Scientist: How does a nanobody grip a mostly helical surface where small alanines and greasy side chains lie beside charged groups? It has to cover the nonpolar parts without leaving a charge buried and unpaired. Our target is a DNA-binding response regulator of the OmpR family from Paracoccaceae, possibly a single domain of it.

The target sequence is: MWGSRSISPRSRRGSGLMCAGATAAGATEVGLGALRVDLAGRRVYGPGGEVRLTAREWAVLALLVAARGRVQSRAMLEDALYSFDEEIAGNAVEVYVSRLRGKLGADVIETRRGLGYLVR

The starting nanobody is: EVQLQASGGGLVQPGGSLRLSCAASGITSEINRMSWYRQAPGKQREVVATITGQYLPQYQDSVEGRFTISRDMAKNTVYLQMNSLKPEDTAVYFCNAVIFDDGKNEYWGQGTQVTVSS

Here is the predicted structure of the unmutated complex.
Amino acid sequence: MWGSRSISPRSRRGSGLMCAGATAAGATEVGLGALRVDLAGRRVYGPGGEVRLTAREWAVLALLVAARGRVQSRAMLEDALYSFDEEIAGNAVEVYVSRLRGKLGADVIETRRGLGYLVR
Amino acid sequence: EVQLQASGGGLVQPGGSLRLSCAASGITSEINRMSWYRQAPGKQREVVATITGQYLPQYQDSVEGRFTISRDMAKNTVYLQMNSLKPEDTAVYFCNAVIFDDGKNEYWGQGTQVTVSS
Repeated sequence: MWGSRSISPRSRRGSGLMCAGATAAGATEVGLGALRVDLAGRRVYGPGGEVRLTAREWAVLALLVAARGRVQSRAMLEDALYSFDEEIAGNAVEVYVSRLRGKLGADVIETRRGLGYLVR
Repeated sequence: EVQLQASGGGLVQPGGSLRLSCAASGITSEINRMSWYRQAPGKQREVVATITGQYLPQYQDSVEGRFTISRDMAKNTVYLQMNSLKPEDTAVYFCNAVIFDDGKNEYWGQGTQVTVSS
């Protein structure tokens, strides 16, 4: 009969599967090379399973992935990094980008000298 | 021009709940971040919660677990769900928006009063 009501996986694919724009609000999981990034769940998976990120590493990655294909300036990344209860060192963006490259791969984040960073 | 309109304040008993709303109008660029600040009498204005994009909320330690910030991206509206309210949450609450469009631009709304009294 018509009693099947658990279709939760299909609701995730309906709005964001095509990656319309820079990971619009309806697309919560993004493929990034060999990585899968779950923006709503705040998780990233590589070939060997979940890769653990700190809150600040996640903030940088999530901003870049949500804006995929568009350069994010240092000012935008610094804005995402600041805890409103903590001061951040003047080179913090470079530090977290370097950590992400170490954890996720050297080519995951592209530097556009003088402009900022992006992911493809 | 960008205008922010906050609402939803009021008088509530300790342990009660309120939901603040702040709608942005005059928007010609995507809003990068929206925030709630509060200012109690005789105190400096302080940030309560912030949300960058849709997926990056951050909270002041004193409200984490009790308050929830969220956005409706289509309506350019930010919300603050305030649960388990305490007298020390009494303040005027202000919303703030940041737009990166030829530099960083900040916009402020008028405040809405929240009073928690026993």

Colleague: None of these binders has been made or assayed, so every structure and outcome is a prediction. Numbering is sequential along each chain, with no antibody scheme. At the start, the binder's Arg33, Phe100 and Lys104 gather around target Asp79. Binder Tyr55 and Leu56 cover nonpolar patches, while Val47 and Gln58 rest on target Phe84. Each variant is compared with the parent, the best design so far.

Scientist: What does p.Tyr55Asp/p.Tyr59Trp do in CDR2?

Colleague: It is predicted to be very harmful. In the parent, Tyr55 lies against target Leu39 and Ala40, and Tyr59 only grazes target Phe84. The variant has no reliable docking, so its contacts are unknown. A carboxylate plausibly suits that nonpolar patch poorly, though the bulkier tryptophan may contribute.

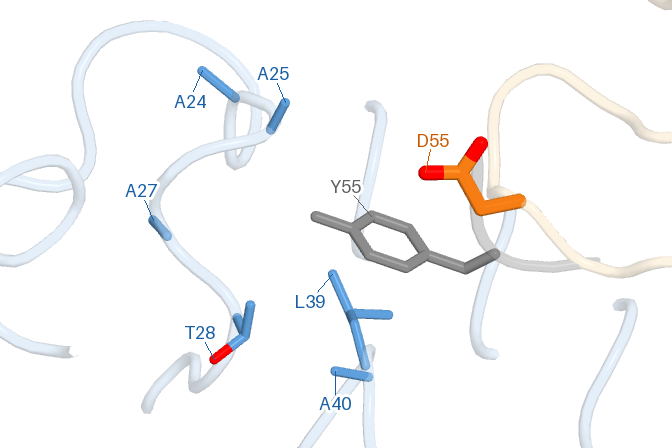
The p.Tyr55Asp mutation overlaid on the parent's pose near target Leu39 and Ala40, with the old side chain gray, the new one orange and target residues blue. Here and below, any dashes link polar atoms that lie close in one sampled model; some don't hold up in repeat predictions, and the text doesn't count them.

Scientist: And p.Tyr59Asp/p.Phe100Met?

Colleague: Computed binding drops sharply, with no dependable placement. Phe100, in CDR3, normally covers target Ala75, Met76 and Asp79. Methionine is greasy too but lacks the flat ring, which may matter, as may the new charge at 59.

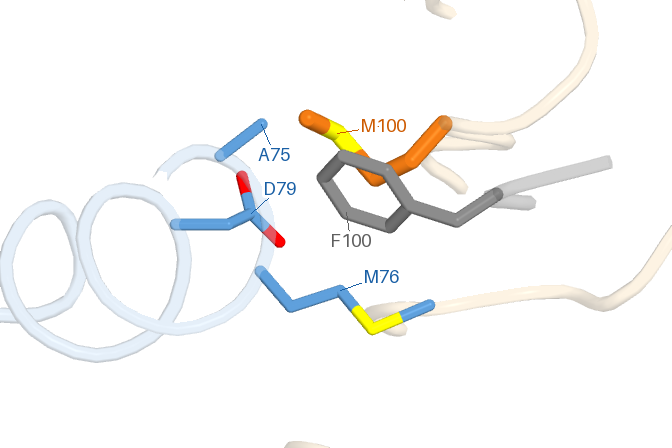
The p.Phe100Met mutation beside target Ala75, Met76 and Asp79.

Scientist: How does p.Thr52Asn/p.Lys104Asn fare?

Colleague: It scores far below the parent and cannot be placed with confidence. Thr52 in CDR2 only brushes target Leu63, but Lys104 in CDR3 forms a salt bridge with target Asp79. Neutral asparagine cannot supply that charge pairing, a likely cost.

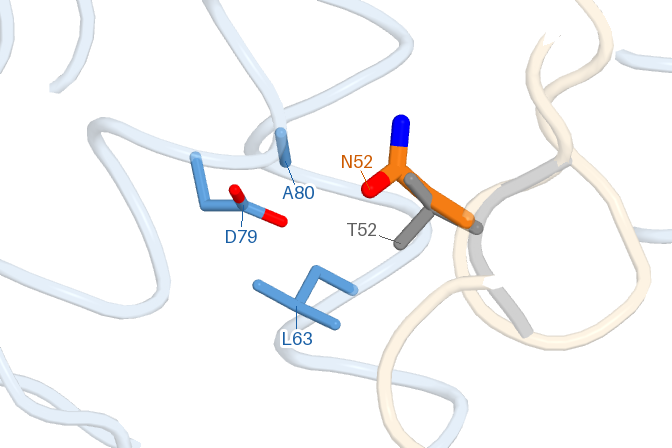
The p.Thr52Asn mutation overlaid on the parent's pose near target Leu63, Asp79 and Ala80.

Scientist: What about p.Tyr55Ser/p.Tyr59Gln?

Colleague: It is predicted to bind much worse, and its position is uncertain. Serine keeps a hydroxyl but gives up the ring that covers target Leu39 and Ala40. I suspect that loss more than the change at 59, which has little contact to lose.

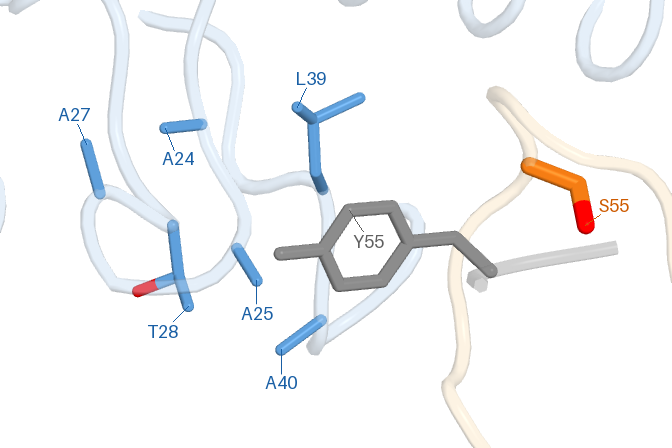
The p.Tyr55Ser mutation overlaid on the parent's pose near target Leu39 and Ala40.

Scientist: What happens with p.Asn32Gly/p.Asp102Gly?

Colleague: Computed binding goes up, and this becomes the parent. Position 32 in CDR1 skims target Asp79 before and after, and 102 in CDR3 has no lasting contact either way. The gains lie elsewhere: binder Arg33 and Thr50 now lean on target Tyr82, and Gln58 hydrogen-bonds to its backbone. Glycine may let the loops settle, or removing an acid may help near Asp79, but neither mutation can be credited alone.

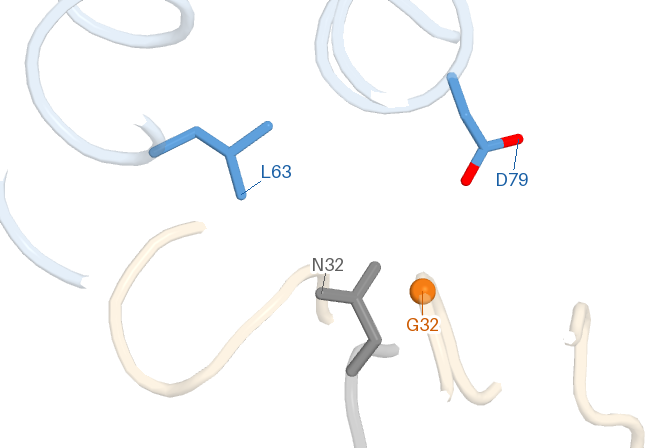
The p.Asn32Gly mutation beside target Leu63 and Asp79.

Scientist: On that parent, what of p.Thr52Pro/p.Phe100Tyr?

Colleague: It is a much poorer predicted binder, with no trustworthy arrangement. Thr52 now sits against target Ala80, and proline could distort its loop. Tyrosine keeps the ring at 100 but brings a hydroxyl toward target Ala75 and Met76. Either could be responsible.

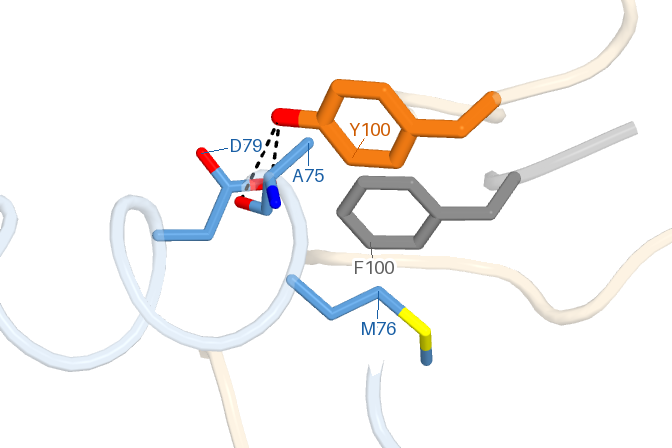
The p.Phe100Tyr mutation beside target Ala75, Met76 and Asp79.

Scientist: And p.Gly32Ala/p.Arg33Lys in CDR1?

Colleague: The pair is predicted to be very harmful. Lys33 keeps the salt bridge to target Asp79 but loses arginine's close fit against Asp79 and Tyr82. Binder Thr50 and Gln58 also let go of Tyr82, and Ala32 makes no stable contact. Charge alone seems insufficient, perhaps because arginine's flat guanidinium also provides a packing surface.

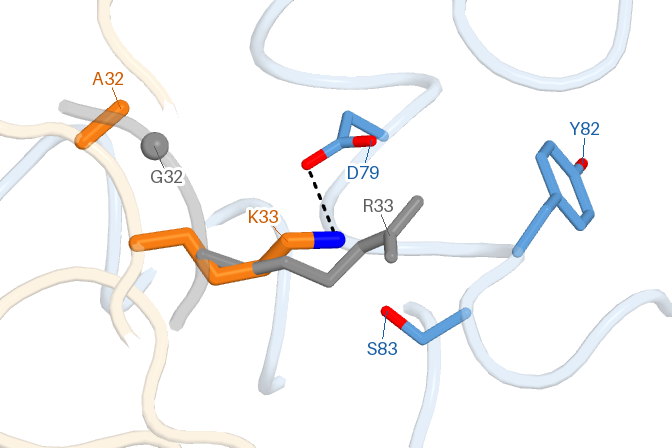
The p.Gly32Ala/p.Arg33Lys mutations near target Asp79, Tyr82 and Ser83.

Scientist: What does p.Arg33Lys/p.Val98Leu give?

Colleague: It scores far below the parent, without a credible docking. Val98 in CDR3 only grazes target Asp79, and a longer leucine might crowd that area. Lysine again replaces the arginine lying on Asp79 and Tyr82, which makes it suspect, though it is never changed alone.

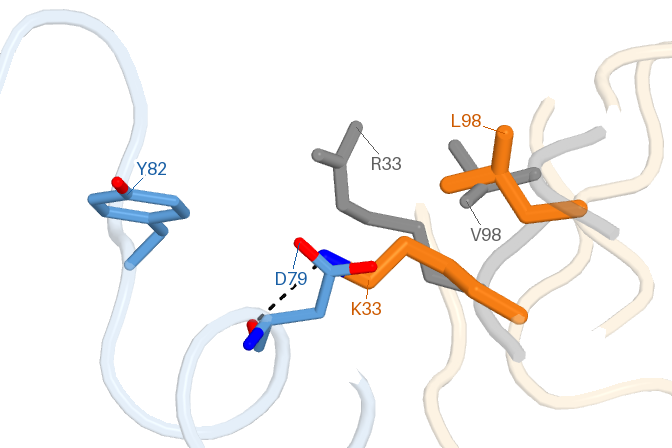
The p.Arg33Lys/p.Val98Leu mutations near target Asp79 and Tyr82.

Scientist: How about p.Thr52Asp/p.Lys104Asn?

Colleague: Computed binding falls steeply, and the geometry is unresolved. An acid replaces the threonine touching target Ala80, while the lysine paired with target Asp79 disappears. Both make the binder more negative near an acidic residue, which probably works against it.

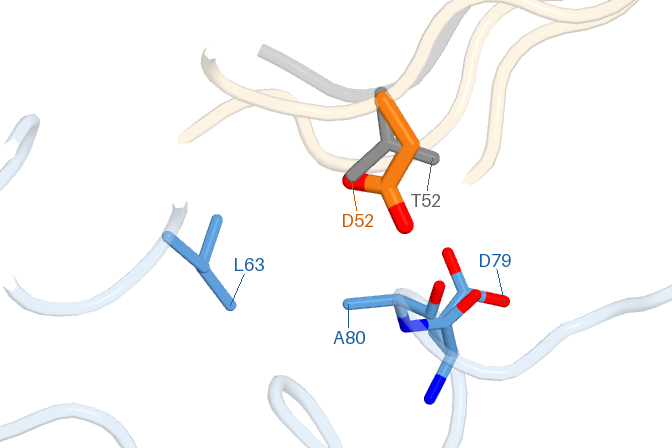
The p.Thr52Asp mutation overlaid on the parent's pose near target Leu63, Asp79 and Ala80.

Scientist: And p.Tyr55Val/p.Leu56Tyr?

Colleague: That is predicted to bind much worse. In this parent, Tyr55 touches target Leu39 and Ala66, and Leu56 touches target Ala59 and Ala62. The binder shifts: Val55 meets Leu39 and Ala62 and makes a backbone hydrogen bond to target Arg42, while Tyr56 keeps only Ala59. Moving the large ring one position along apparently spoils the fit, despite the new bond.

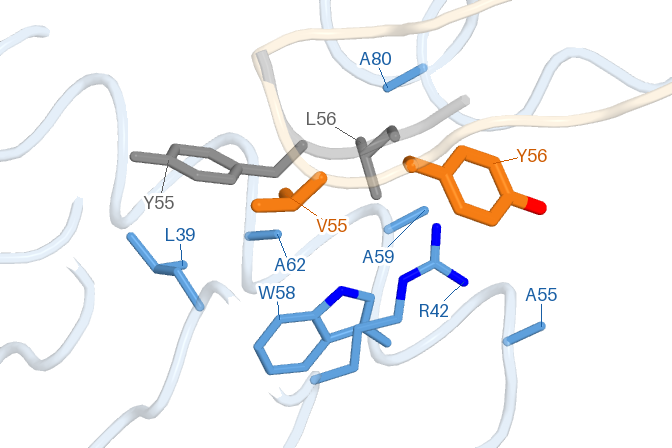
The p.Tyr55Val/p.Leu56Tyr mutations near target Leu39, Arg42, Ala59 and Ala62.

Scientist: Further along CDR2, what of p.Pro57Ile/p.Gln58Arg?

Colleague: It scores below the parent. Position 57 barely reaches target Arg42 in either form. Arg58 still rests on target Phe84 but lacks glutamine's hydrogen bond to the Tyr82 backbone. Binder Thr50 and Thr52 lose their contacts with target Tyr82 and Ala80, and Tyr55 regaining target Ala40 apparently does not compensate.

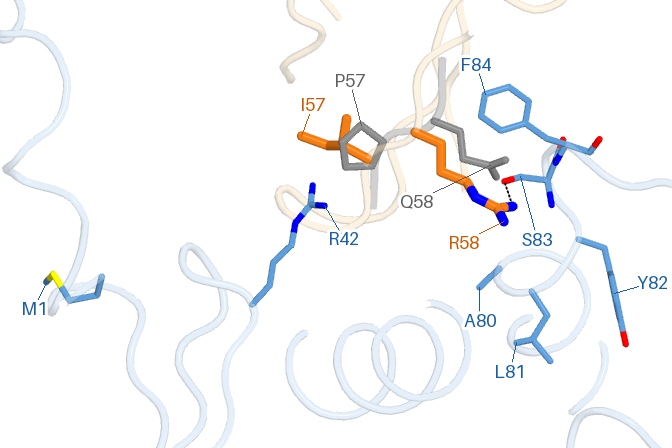
The p.Pro57Ile/p.Gln58Arg mutations near target Arg42, Tyr82 and Phe84.

Scientist: What does p.Gly32His/p.Thr50Asn do?

Colleague: It is a better predicted binder and becomes the parent. Where glycine hardly met the target, His32 nestles against Leu63, Met76 and Asp79, hydrogen-bonding to Asp79 and the Met76 backbone. In CDR2, Asn50 keeps threonine's contact with target Phe84 and trades Tyr82 for a hydrogen bond to Ser83. The binder shifts, with Arg33 and Gln58 also moving from Tyr82 to Ser83; Arg33 keeps its salt bridge to Asp79 but no longer lies against it. A polar ring seems well suited to this mixed surface, though the two mutations share the credit.

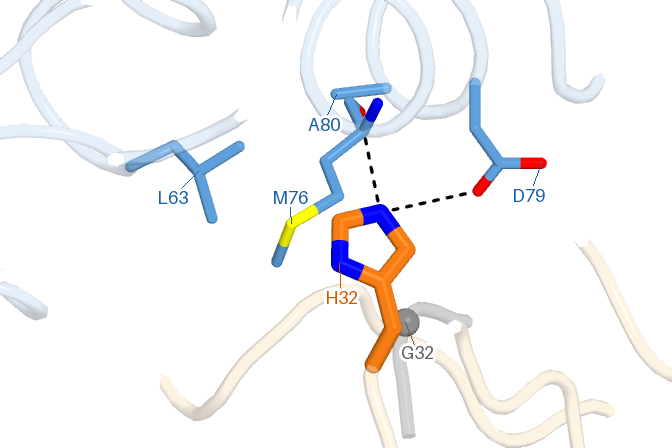
The p.Gly32His mutation beside target Leu63, Met76, Asp79 and Ala80.

Scientist: From there, how does p.Asn50Arg/p.Thr52Glu fare?

Colleague: It is predicted to be very harmful, and no docking is convincing. Long, charged side chains replace compact ones that meet target Ser83, Phe84 and Ala80. There may be too little room for them.

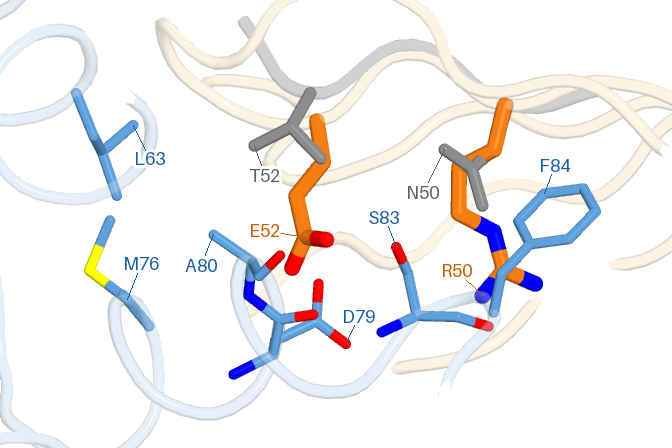
The p.Asn50Arg/p.Thr52Glu mutations overlaid on the parent's pose near target Ala80, Ser83 and Phe84.

Scientist: And p.Arg33Ser/p.Tyr55Gln?

Colleague: Computed binding goes far down, leaving the placement in doubt. Serine cannot replace the salt bridge from Arg33 to target Asp79, and glutamine lacks the ring that now covers target Thr28 and Leu39. Separate parts of the interface probably weaken together.

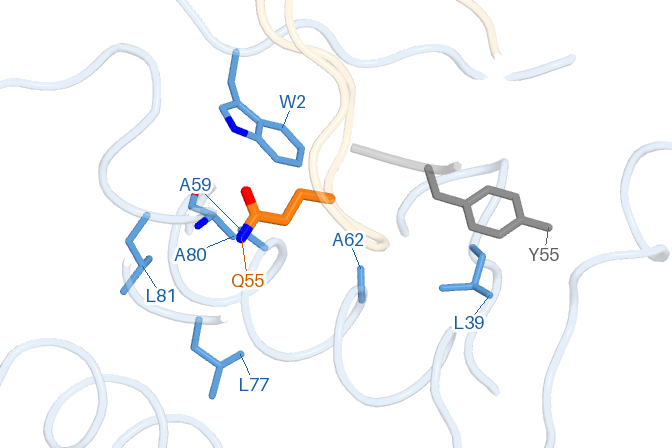
The p.Tyr55Gln mutation overlaid on the parent's pose near target Trp2, Leu39 and Ala59.

Scientist: What about p.His32Met/p.Phe100Trp?

Colleague: It scores far below the parent. Met32 touches target Met76 and Ala80 but loses Leu63, Asp79 and histidine's hydrogen bonds. Trp100 retains target Ala75 and Met76 but not Asp79. The binder moves, and Arg33 gains a hydrogen bond to the Asp79 backbone. Extra hydrophobic bulk appears a poor substitute for the earlier fit.

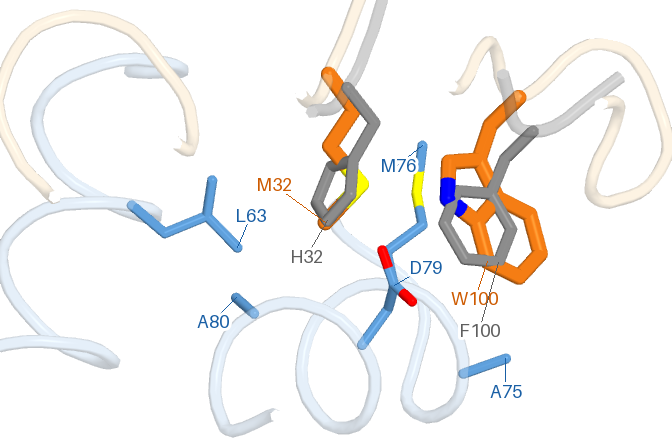
The p.His32Met/p.Phe100Trp mutations near target Ala75, Met76, Asp79 and Ala80.

Scientist: What comes of p.Arg33Gln/p.Tyr59Leu?

Colleague: It is predicted to bind worse. Gln33 offers target Asp79 a neutral hydrogen bond in place of a salt bridge, and Leu59, like tyrosine, only brushes target Phe84. As the binder shifts, Asn50 and Gln58 lose their bonds to target Ser83, though Gln58 finds the Tyr82 backbone and Gln60 reaches Phe84. Binder Asp61 also approaches target Asp85, a likely repulsion.

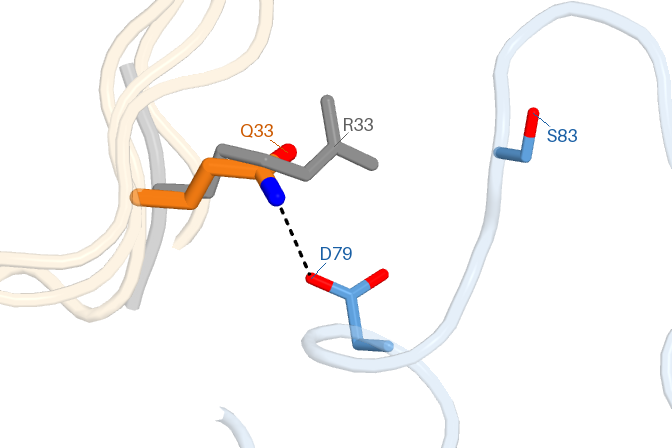
The p.Arg33Gln mutation beside target Asp79 and Ser83.

Scientist: And p.Tyr55Arg/p.Phe100Leu?

Colleague: It is a far poorer predicted binder, whose contacts cannot be read reliably. It removes the rings covering target Thr28 and Leu39 on one side and Ala75 and Met76 on the other. A cation and a smaller aliphatic group presumably cover those surfaces less well.

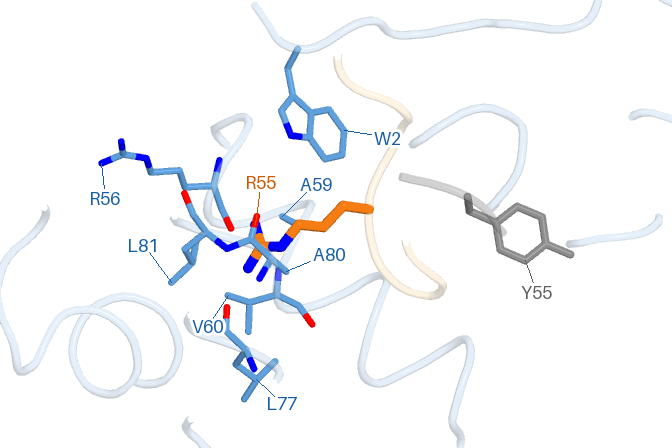
The p.Tyr55Arg mutation overlaid on the parent's pose near target Trp2, Arg56 and Ala59.

Scientist: How does p.His32Ile/p.Lys104His do?

Colleague: Computed binding declines greatly, with no settled orientation. Isoleucine's side chain cannot hydrogen-bond as His32 does, and histidine at 104 is shorter than lysine and mostly uncharged. Both changes probably deprive target Asp79 of partners.

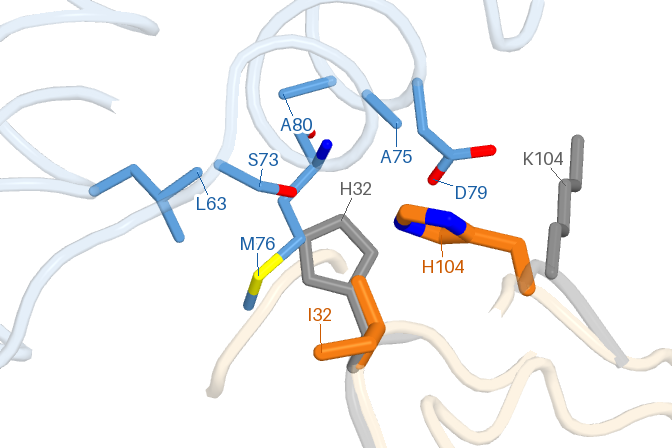
The p.His32Ile/p.Lys104His mutations overlaid on the parent's pose near target Met76 and Asp79.

Scientist: And p.Glu30Ile/p.Phe100Leu?

Colleague: It is predicted to be very harmful. Glu30 in CDR1 forms a salt bridge with target Arg70, which isoleucine merely grazes. Leu100 keeps target Met76 and Asp79 but misses Ala75. The binder shifts and Lys104 loses its bridge to Asp79, so both charge pairing and coverage seem to suffer.

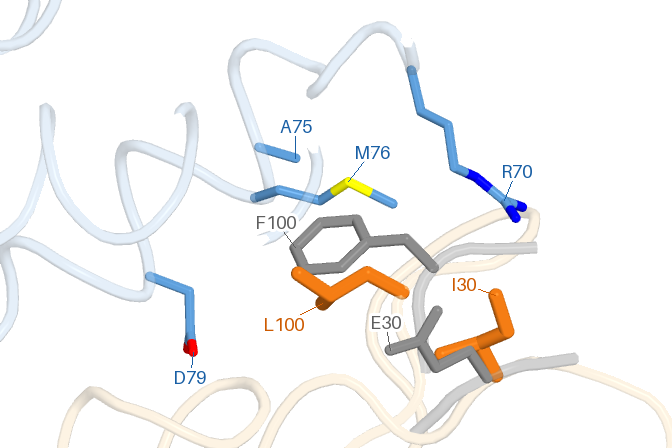
The p.Glu30Ile/p.Phe100Leu mutations near target Arg70, Ala75, Met76 and Asp79.

Scientist: Which design is best overall?

Colleague: The one carrying p.Asn32His/p.Thr50Asn/p.Asp102Gly relative to the start. It is predicted to bind far better than the starting nanobody, with a confidently modelled interface.

Its sequence is: EVQLQASGGGLVQPGGSLRLSCAASGITSEIHRMSWYRQAPGKQREVVANITGQYLPQYQDSVEGRFTISRDMAKNTVYLQMNSLKPEDTAVYFCNAVIFDGGKNEYWGQGTQVTVSS

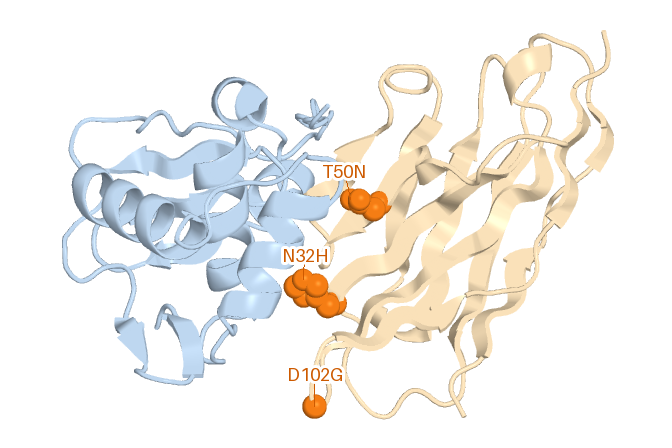
The final complex, with the target pale blue, the binder pale orange and side chains that differ from the start as orange spheres.

Scientist: So what does this target want from a binder?

Colleague: The predictions favor surrounding target Asp79 with complementary partners: arginine at binder position 33, lysine at 104 and a hydrogen-bonding histidine at 32, with Glu30 pairing with target Arg70. They favor Phe100 over target Ala75 and Met76, Tyr55 over Thr28 and Leu39, and Leu56 against Ala59 and Ala62. A compact Thr52 suits target Ala80. The amides of Asn50 and Gln58 bond to target Ser83 and join framework Val47 around Phe84.

They disfavor removing the positive charges near Asp79, replacing the rings at 55 and 100, and putting charged side chains at 50 or 52. Even conservative swaps appear in poor variants. Since every variant carries paired mutations, these preferences for single positions remain inferences.